Shaping a nanobody for a mixed-charge surface on an ArsR/SmtB regulator

A protein surface rich in charged groups is already well served by water. A binder that covers it must replace the lost hydration with suitable partners and make use of whatever nonpolar surface lies between the charges. Our site poses this problem with a mixture of carboxylates, arginines and hydrophobic side chains spread over helices, strands and loops. The target is a metalloregulator of the ArsR/SmtB transcription factor family, from Alphaproteobacteria.

The target sequence is: MKQTVFFQVLSDETRLRAISLMADEGELCVCELVHALGLSQPKISRHMASMREAGVLVQRRHAQWMFYRIDPALPDWQARAIQAAIDGTRDEAIIRRDKACLKAMKNRPERCSAA

The starting nanobody (VHH) is: EVQLVESGGGLVQPGGSLRLSCAASGFPIRQYDMSWVRQAPGKGLEWIGRIMFLGATKYNPSLKSLVTISRDNSKNTLYLQMNSLRAEDTATYYCARADEFVRWPLEGLDIWGQGTTVTVSS

Predicted structure:
């Protein structure tokens, strides 16, 4: 994977917001991202596919849901770059709003057993 | 060769604090979600919490105020800090590695340590 493709993933506000949520939650489905980010499902799905194609996300299916998470097998330098981006944006008002919005979401897929 | 070894258990008085360690060998803990689980005598397994590979933590809501999970990637070691211990916290404490894509409590834990015993008694 070319280094510039990886940095292009991080250069987009929507993808940074999604990465921040997934890092905090572990994995998320498209419906959760749509709810928290307030963007259309086709736009969210295209961002997820782009990040997966670039090797940043992995996916799994469970029942009717497709879940995404940041790939734990990323090279160390990429994991550190993602962590730095999360750290640098953690206090942004939109990031805090996204996390609060997700926390308040009703009918989230199959997360009740963790609570 | 993949191994987890817990340490730091022992006898502690009610209200006391204890830090458990879990030394990993054969794999880098940075690349995995890691969990702490406990089992009180005669009881089933109780999930304590998880630290995800980028450092975010999730806790069992009933234990959230009493425990903190941390790690030191350079020492390949996971930690559990426990405070304000009570008799009901007497248990064997295990660290475990979570398998890829499995994020629910107690599921997908593919490598377990042998456990370390904590006894809370006056």

Every structure here is predicted, and every binding outcome is inferred from those models without measurement. Numbering runs sequentially along each chain and follows no antibody scheme. Replacements are always in the binder, and each variant is compared with the reference, the best design so far.

In the starting model, the binder's first recognition loop, CDR1, forms salt bridges from Arg30 to target Asp76 and from Asp33 to target Arg69. In CDR2, Phe53 and Leu54 cover the target's Ile70 to Pro72 stretch, while Met52, Ala56 and Lys58 face target Asp24 and Glu25. CDR3 contributes Phe101, Arg103 and Trp104.

We begin with Ala56 to Thr and Phe101 to Leu, a pair predicted to impair binding severely. In the reference, Ala56 rests on target Asp24, and Phe101 lies against target Val58, Gln59 and Arg60, with a backbone hydrogen bond to the last. The variant cannot be placed reliably, so either the added branching or the lost ring could be responsible.

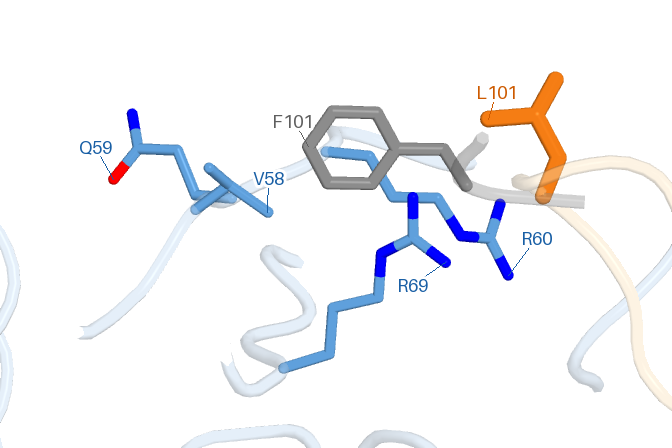
Phe101 to Leu beside target Val58, Gln59, Arg60 and Arg69, with the old side chain gray, the new one orange and target residues blue. In every panel, a dashed line is a polar contact in that particular model; a bond that most other predictions lack is treated as absent in the text.

With Arg103 to Ser alone, computed binding goes down. The arginine lies against target Glu27, and no dependable pose emerges without it. A short, neutral serine probably lacks the reach and charge that suit this acidic loop.

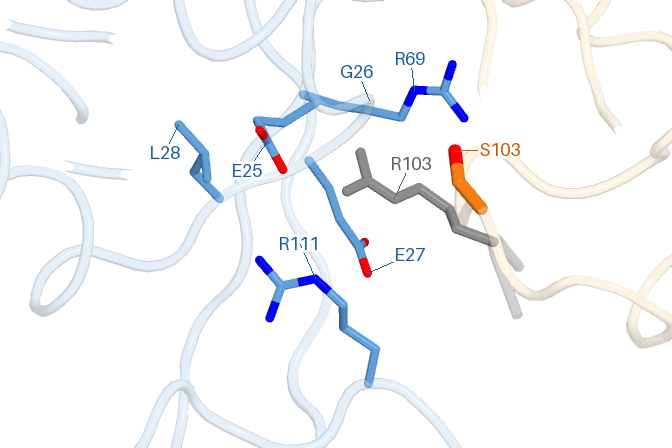
Arg103 to Ser near target Glu25, Gly26, Glu27 and Arg111.

Combining Arg30 to Lys, Asp33 to Trp and Lys58 to Arg is strongly disfavored by the calculation. The original residues form salt bridges with target Asp76, Arg69 and Glu25, respectively. Only the tryptophan removes a charge, which makes it a natural suspect, but the modelled complex is too uncertain to separate the effects.

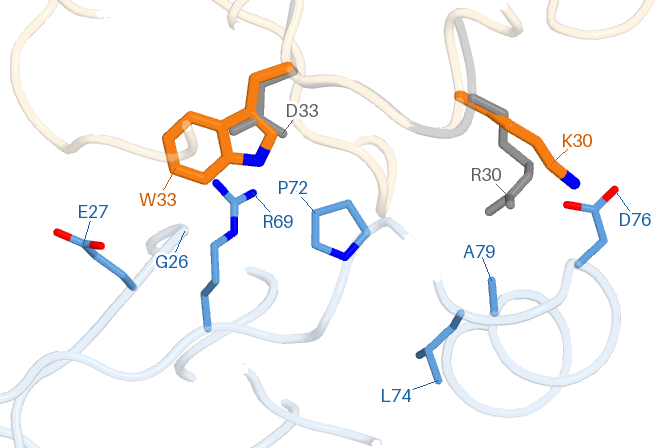
Arg30 to Lys and Asp33 to Trp, laid onto the reference pose near target Arg69, Leu74 and Asp76.

Computed binding drops sharply with Gln31 to Lys, Met52 to Gly and Phe101 to Met. Gln31 of CDR1 only grazes target Pro72, whereas Met52 leans on target Glu25 and Phe101 covers the patch around target Val58. Lost packing surface is a plausible cause, although the new contacts cannot be assigned.

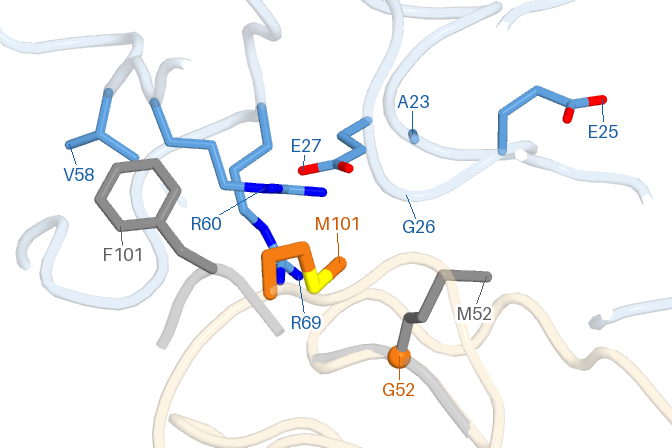
Phe101 to Met and Met52 to Gly, superimposed on the reference pose near target Glu25, Val58 and Arg60.

Phe101 to Tyr with Arg103 to His is predicted to diminish binding. Tyrosine adds a hydroxyl to the ring facing target Val58 through Arg60, and histidine shortens and largely neutralizes the side chain beside target Glu27. Either might unsettle CDR3, and the model gives no trustworthy arrangement.

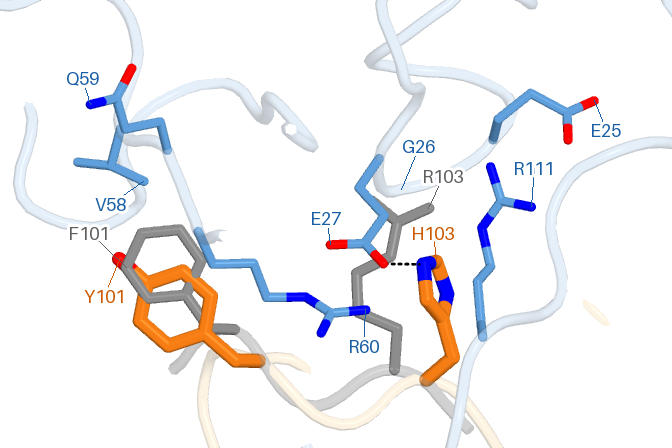
Arg103 to His and Phe101 to Tyr with target Glu27, Val58, Arg60 and Arg111.

The calculation disfavors Lys58 to Asn, Phe101 to Leu and Trp104 to Phe together. This variant gives up the charge paired with target Glu25 and shrinks the side chains that meet the target's Val58 patch and its Glu110 and Arg111. Its position on the target is unresolved, and no single replacement can be blamed.

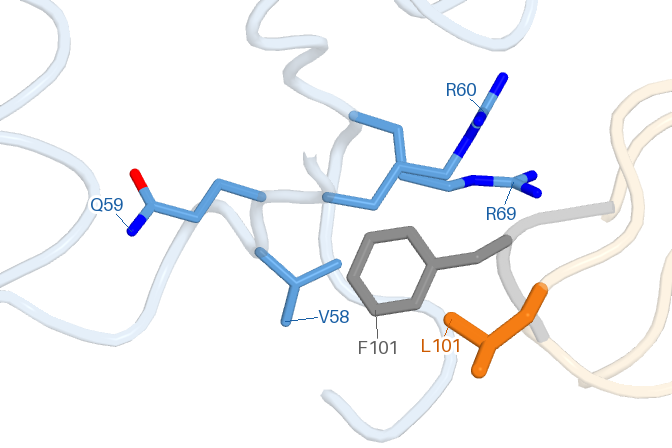
Phe101 to Leu facing target Val58, Gln59, Arg60 and Arg69.

Met52 to Leu with Lys58 to His is predicted to improve binding, and both enter the reference. His58 keeps lysine's hydrogen bond to the backbone of target Asp24 and its packing against Glu25, but loses the salt bridge. Leu52 only brushes target Ala23 through Gly26, where methionine rests on Glu25. The contacts do not explain the gain, though less flexible side chains may cost less to immobilize, and exposed salt bridges often contribute little.

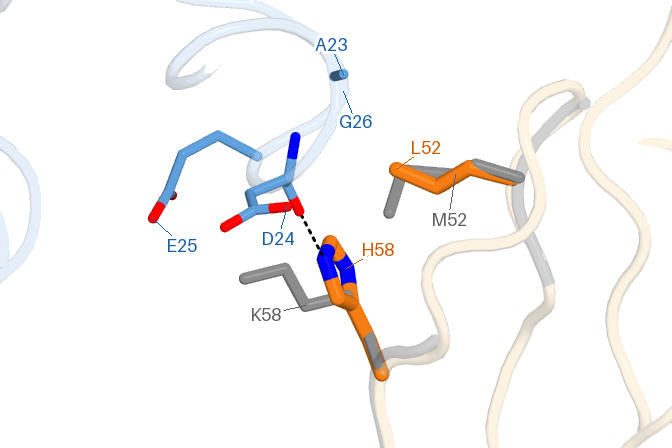
Lys58 to His and Met52 to Leu along target Ala23, Asp24, Glu25 and Gly26.

Arg30 to Lys, Leu52 to Lys and Trp104 to Thr send computed binding steeply down. In the reference, Arg30 pairs with target Asp76, Leu52 skims the region around target Glu25, and Trp104 lies on target Glu110. No reliable pose remains. Adding a positive charge near acidic residues evidently does not guarantee a gain, at least alongside these other changes.

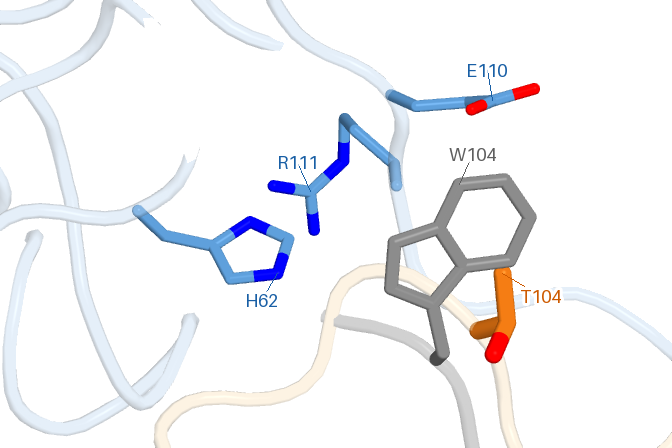
Trp104 to Thr, placed on the reference pose near target His62, Glu110 and Arg111.

Leu54 to Thr is predicted to impair binding. Leucine packs against target Ile70, while threonine instead contacts target Ala23 and hydrogen bonds to its backbone. Binder Arg30 also loses its packing on target Asp76. The new hydrogen bond, which must compete with water, apparently fails to repay the lost hydrophobic contact.

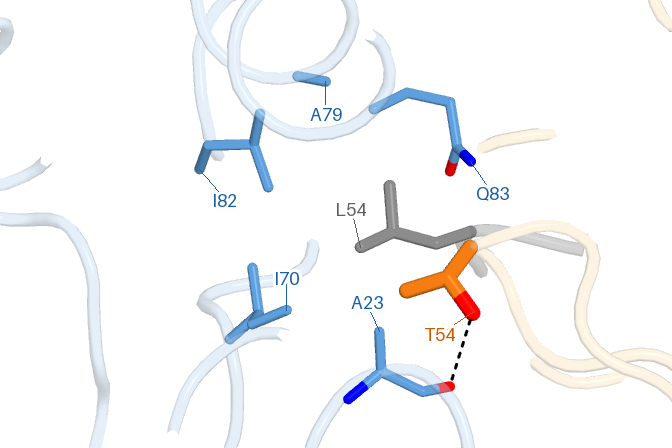
Leu54 to Thr among target Ala23, Ile70, Ala79 and Ile82.

Asp33 to Trp, now on its own, is heavily disfavored by the calculation. The salt bridge to target Arg69 gives way to ring contact with target Gly26, and binder Arg30 again stops packing against target Asp76. This suggests that a compact carboxylate suits the position much better than a bulky indole, and it supports our earlier suspicion of this replacement.

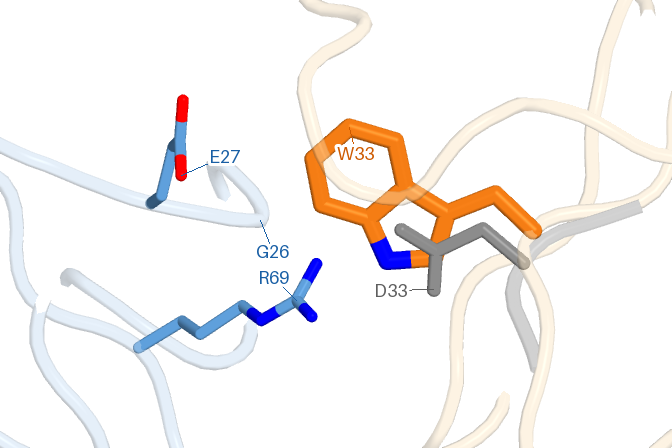
Asp33 to Trp beside target Gly26, Glu27 and Arg69.

Phe53 to Tyr with Leu54 to Asn is predicted to diminish binding greatly. Phe53 lies across target Ile70, Asp71 and Pro72, and Leu54 shares the Ile70 contact. Both replacements add polarity to a nonpolar pair, a likely liability here, although the variant's binding mode is undetermined.

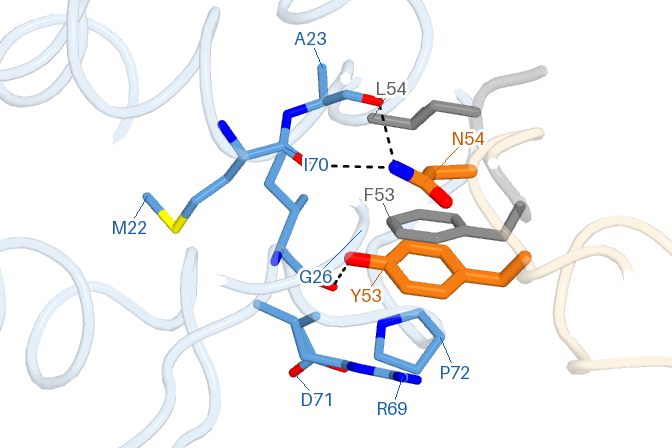
Phe53 to Tyr and Leu54 to Asn near target Ala23, Ile70, Asp71 and Pro72.

Gln31 to Leu, Asp33 to Gln and His58 to Gly together lower computed binding by a wide margin. Gln31 has little contact with target Pro72 to lose. However, glutamine at 33 cannot form a salt bridge with target Arg69, and glycine has no side chain to offer target Asp24 and Glu25. These are chemical inferences, since the model settles on no clear complex.

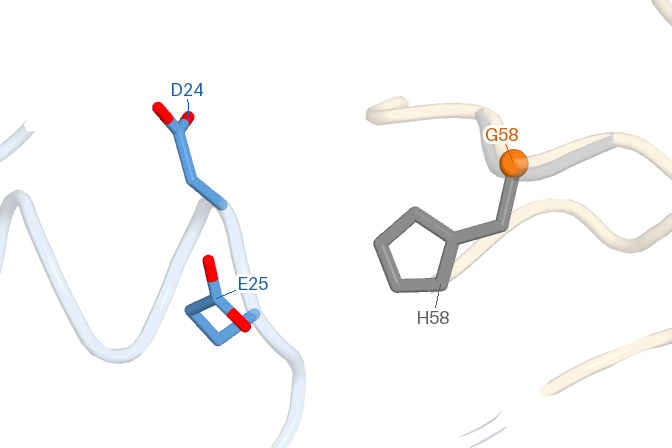
His58 to Gly, overlaid on the reference pose beside target Asp24 and Glu25.

Asp99 to Gly in CDR3 is predicted to boost binding and is carried forward. Neither residue touches the target consistently, so direct contacts offer no explanation. Glycine may let the loop adopt a more suitable shape, or removing a negative charge may help near an acidic surface.

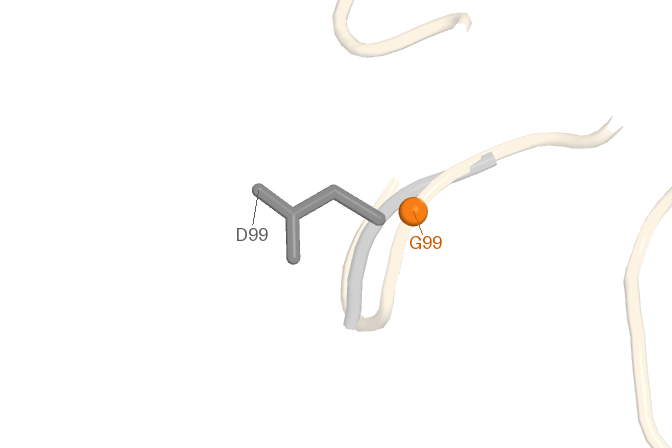
Asp99 to Gly, with no target residue close enough to be drawn.

Computed binding goes down with Ala56 to Tyr. Alanine simply rests on target Asp24. Tyrosine packs against target Ala23, Asp24 and Gln83 and hydrogen bonds to Gln83 and Arg90, while binder Arg103 gains a salt bridge to target Glu27. The added contacts do not account for the result, and may conceal costs in strain or desolvation.

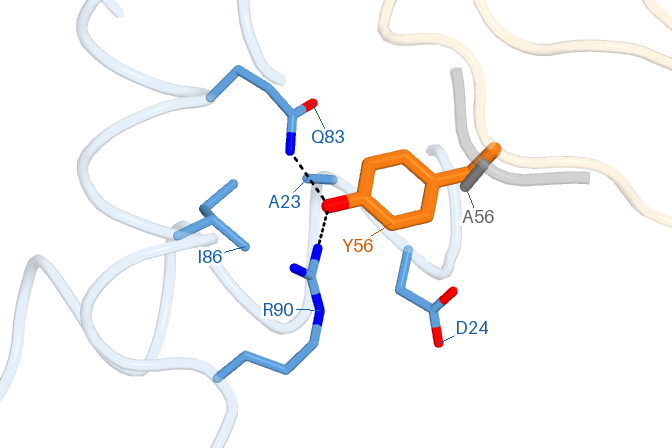
Ala56 to Tyr among target Ala23, Asp24, Gln83 and Arg90.

Arg103 to Tyr is disfavored by the calculation. In the current reference, Arg103 hydrogen bonds to the backbones of target Glu27 and Pro109, forms a salt bridge with Glu32, and packs against Glu27, Phe67 and Arg111. Tyrosine retains only the Arg111 contact, and neighboring contacts rearrange. Arginine's polar network seems to outweigh its closeness to the like charge of target Arg108, consistent with the serine result.

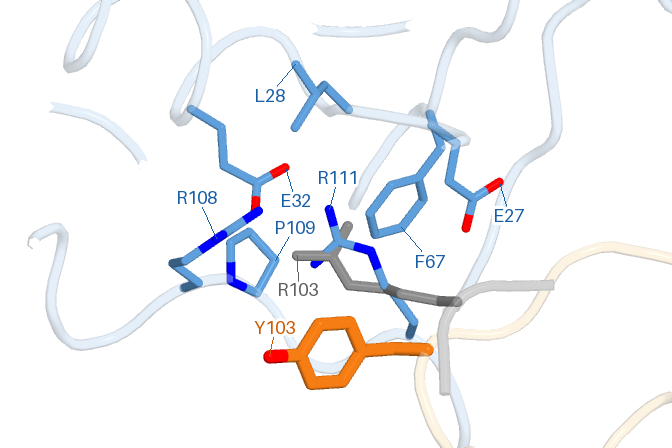
Arg103 to Tyr with target Glu27, Glu32, Arg108, Pro109 and Arg111.

Arg50 to Ser and Phe53 to Val, both in CDR2, are predicted to impair binding substantially. Serine loses a marginal contact with target Glu25, and valine reaches only Pro72 of the target stretch that phenylalanine covers. Binder His58 and Arg103 also lose contacts with target Glu25 and Glu27, respectively. The ring may help seat the wider interface, but its role is not isolated.

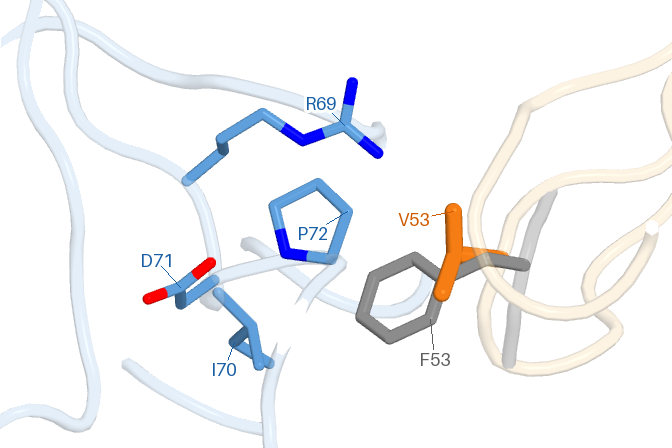
Phe53 to Val against target Arg69, Ile70, Asp71 and Pro72.

With Gln31 to Phe and Phe53 to Trp, computed binding falls a long way. Gln31 packs against target Pro72 in this reference, whereas Phe31 scarcely reaches it. Trp53 keeps the contacts with target Ile70 through Pro72 and adds Ala79. The loosened contact at 31 or a poorly accommodated indole could be responsible.

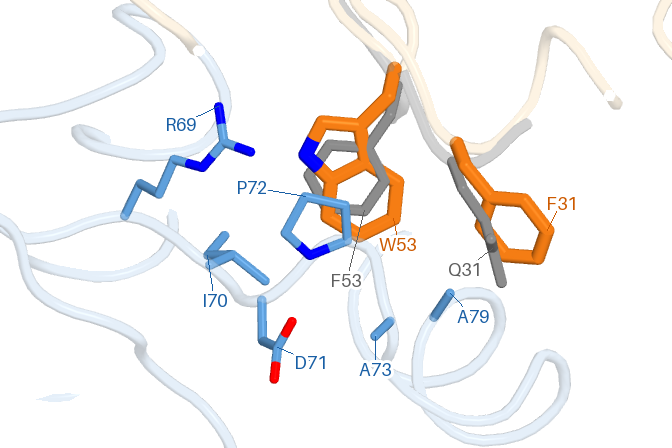
Phe53 to Trp and Gln31 to Phe near target Ile70, Asp71, Pro72 and Ala79.

Gln31 to Leu with Phe101 to Tyr is predicted to diminish binding. Leucine likewise loosens the contact with target Pro72. Phe101 now lies against target Glu27, Val58, Arg60 and Arg69, with a backbone hydrogen bond to Arg111. Tyrosine instead sits on target Gly26, Glu27 and Arg69 and bonds to the Glu25 backbone. Either shift may carry the cost.

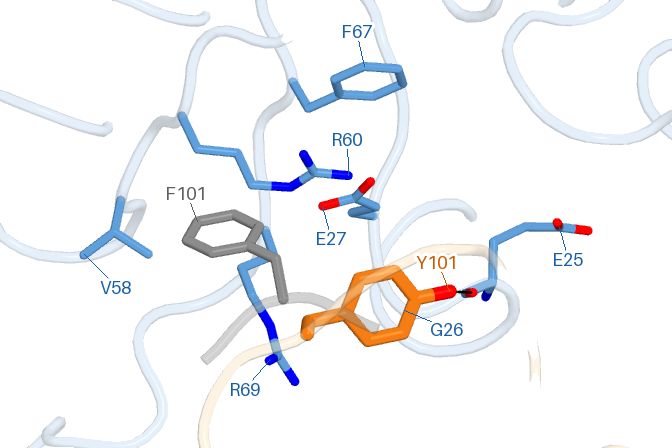
Phe101 to Tyr among target Glu25, Gly26, Glu27, Arg60 and Arg69.

Val102 to Asp, Trp104 to Phe and Glu107 to Ala, all in CDR3, are together favored by the calculation and join the reference. Valine only skirts target Arg69 and Arg111, but aspartate forms a salt bridge with Arg111. Phe104 gives up tryptophan's packing on target Glu110, and position 107 stays peripheral. Binder Phe101 trades target Arg60 for Gly26, and Arg103 stops packing against target Glu27. The new charge pair is an attractive explanation, although no variant tests it alone.

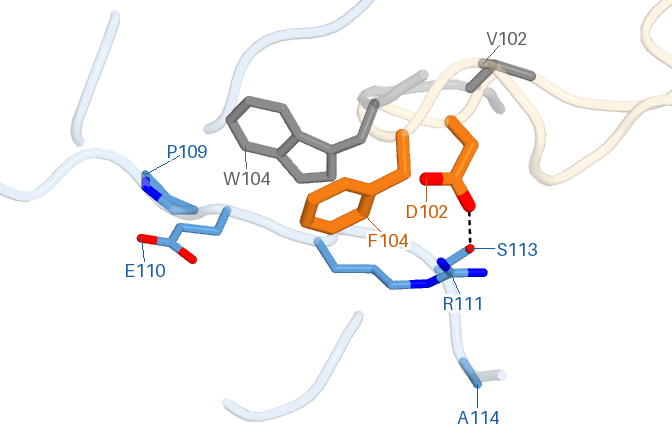
Trp104 to Phe and Val102 to Asp near target Pro109, Glu110 and Arg111.

The best design overall thus carries Leu52, His58, Gly99, Asp102, Phe104 and Ala107. Its predicted binding is far better than that of the start, and its interface is modelled with confidence.

Its sequence is: EVQLVESGGGLVQPGGSLRLSCAASGFPIRQYDMSWVRQAPGKGLEWIGRILFLGATHYNPSLKSLVTISRDNSKNTLYLQMNSLRAEDTATYYCARAGEFDRFPLAGLDIWGQGTTVTVSS

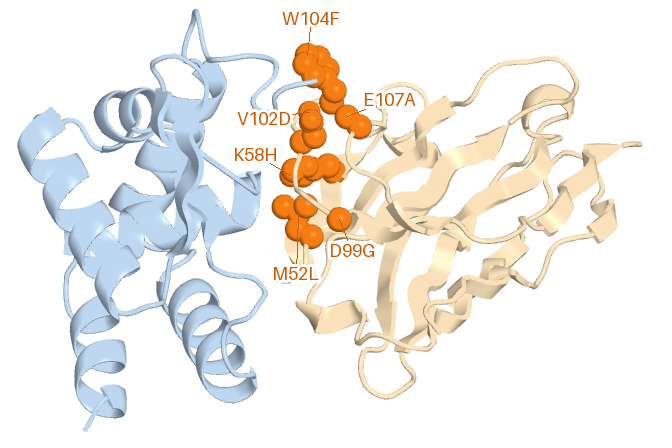
The whole final complex, with the target pale blue, the binder pale orange and side chains that differ from the start as orange spheres.

For this target, the predictions favor a nonpolar patch accompanied by individually matched charges. Binder Phe53 and Leu54 supply the patch over target Ile70 and its neighbors. The charges pair binder Arg30 with target Asp76, Asp33 with target Arg69, Asp102 with target Arg111, and Arg103 with target Glu32. A small Ala56 and a hydrogen-bonding His58 suit the target's Asp24 and Glu25 edge. In CDR3, glycine is favored at 99, and Phe101 covers target Gly26, Glu27 and Arg69, though the case for that ring rests on combined replacements.

The predictions argue against giving up the charge at binder position 33 or 103, making 54 polar, or placing a large ring at 56. They also disfavor every combination tried that alters Gln31 or Phe53. Extra hydrogen bonds and bulk are unreliable guides here, and the models tend to prefer side chains whose size and charge fit their immediate surroundings.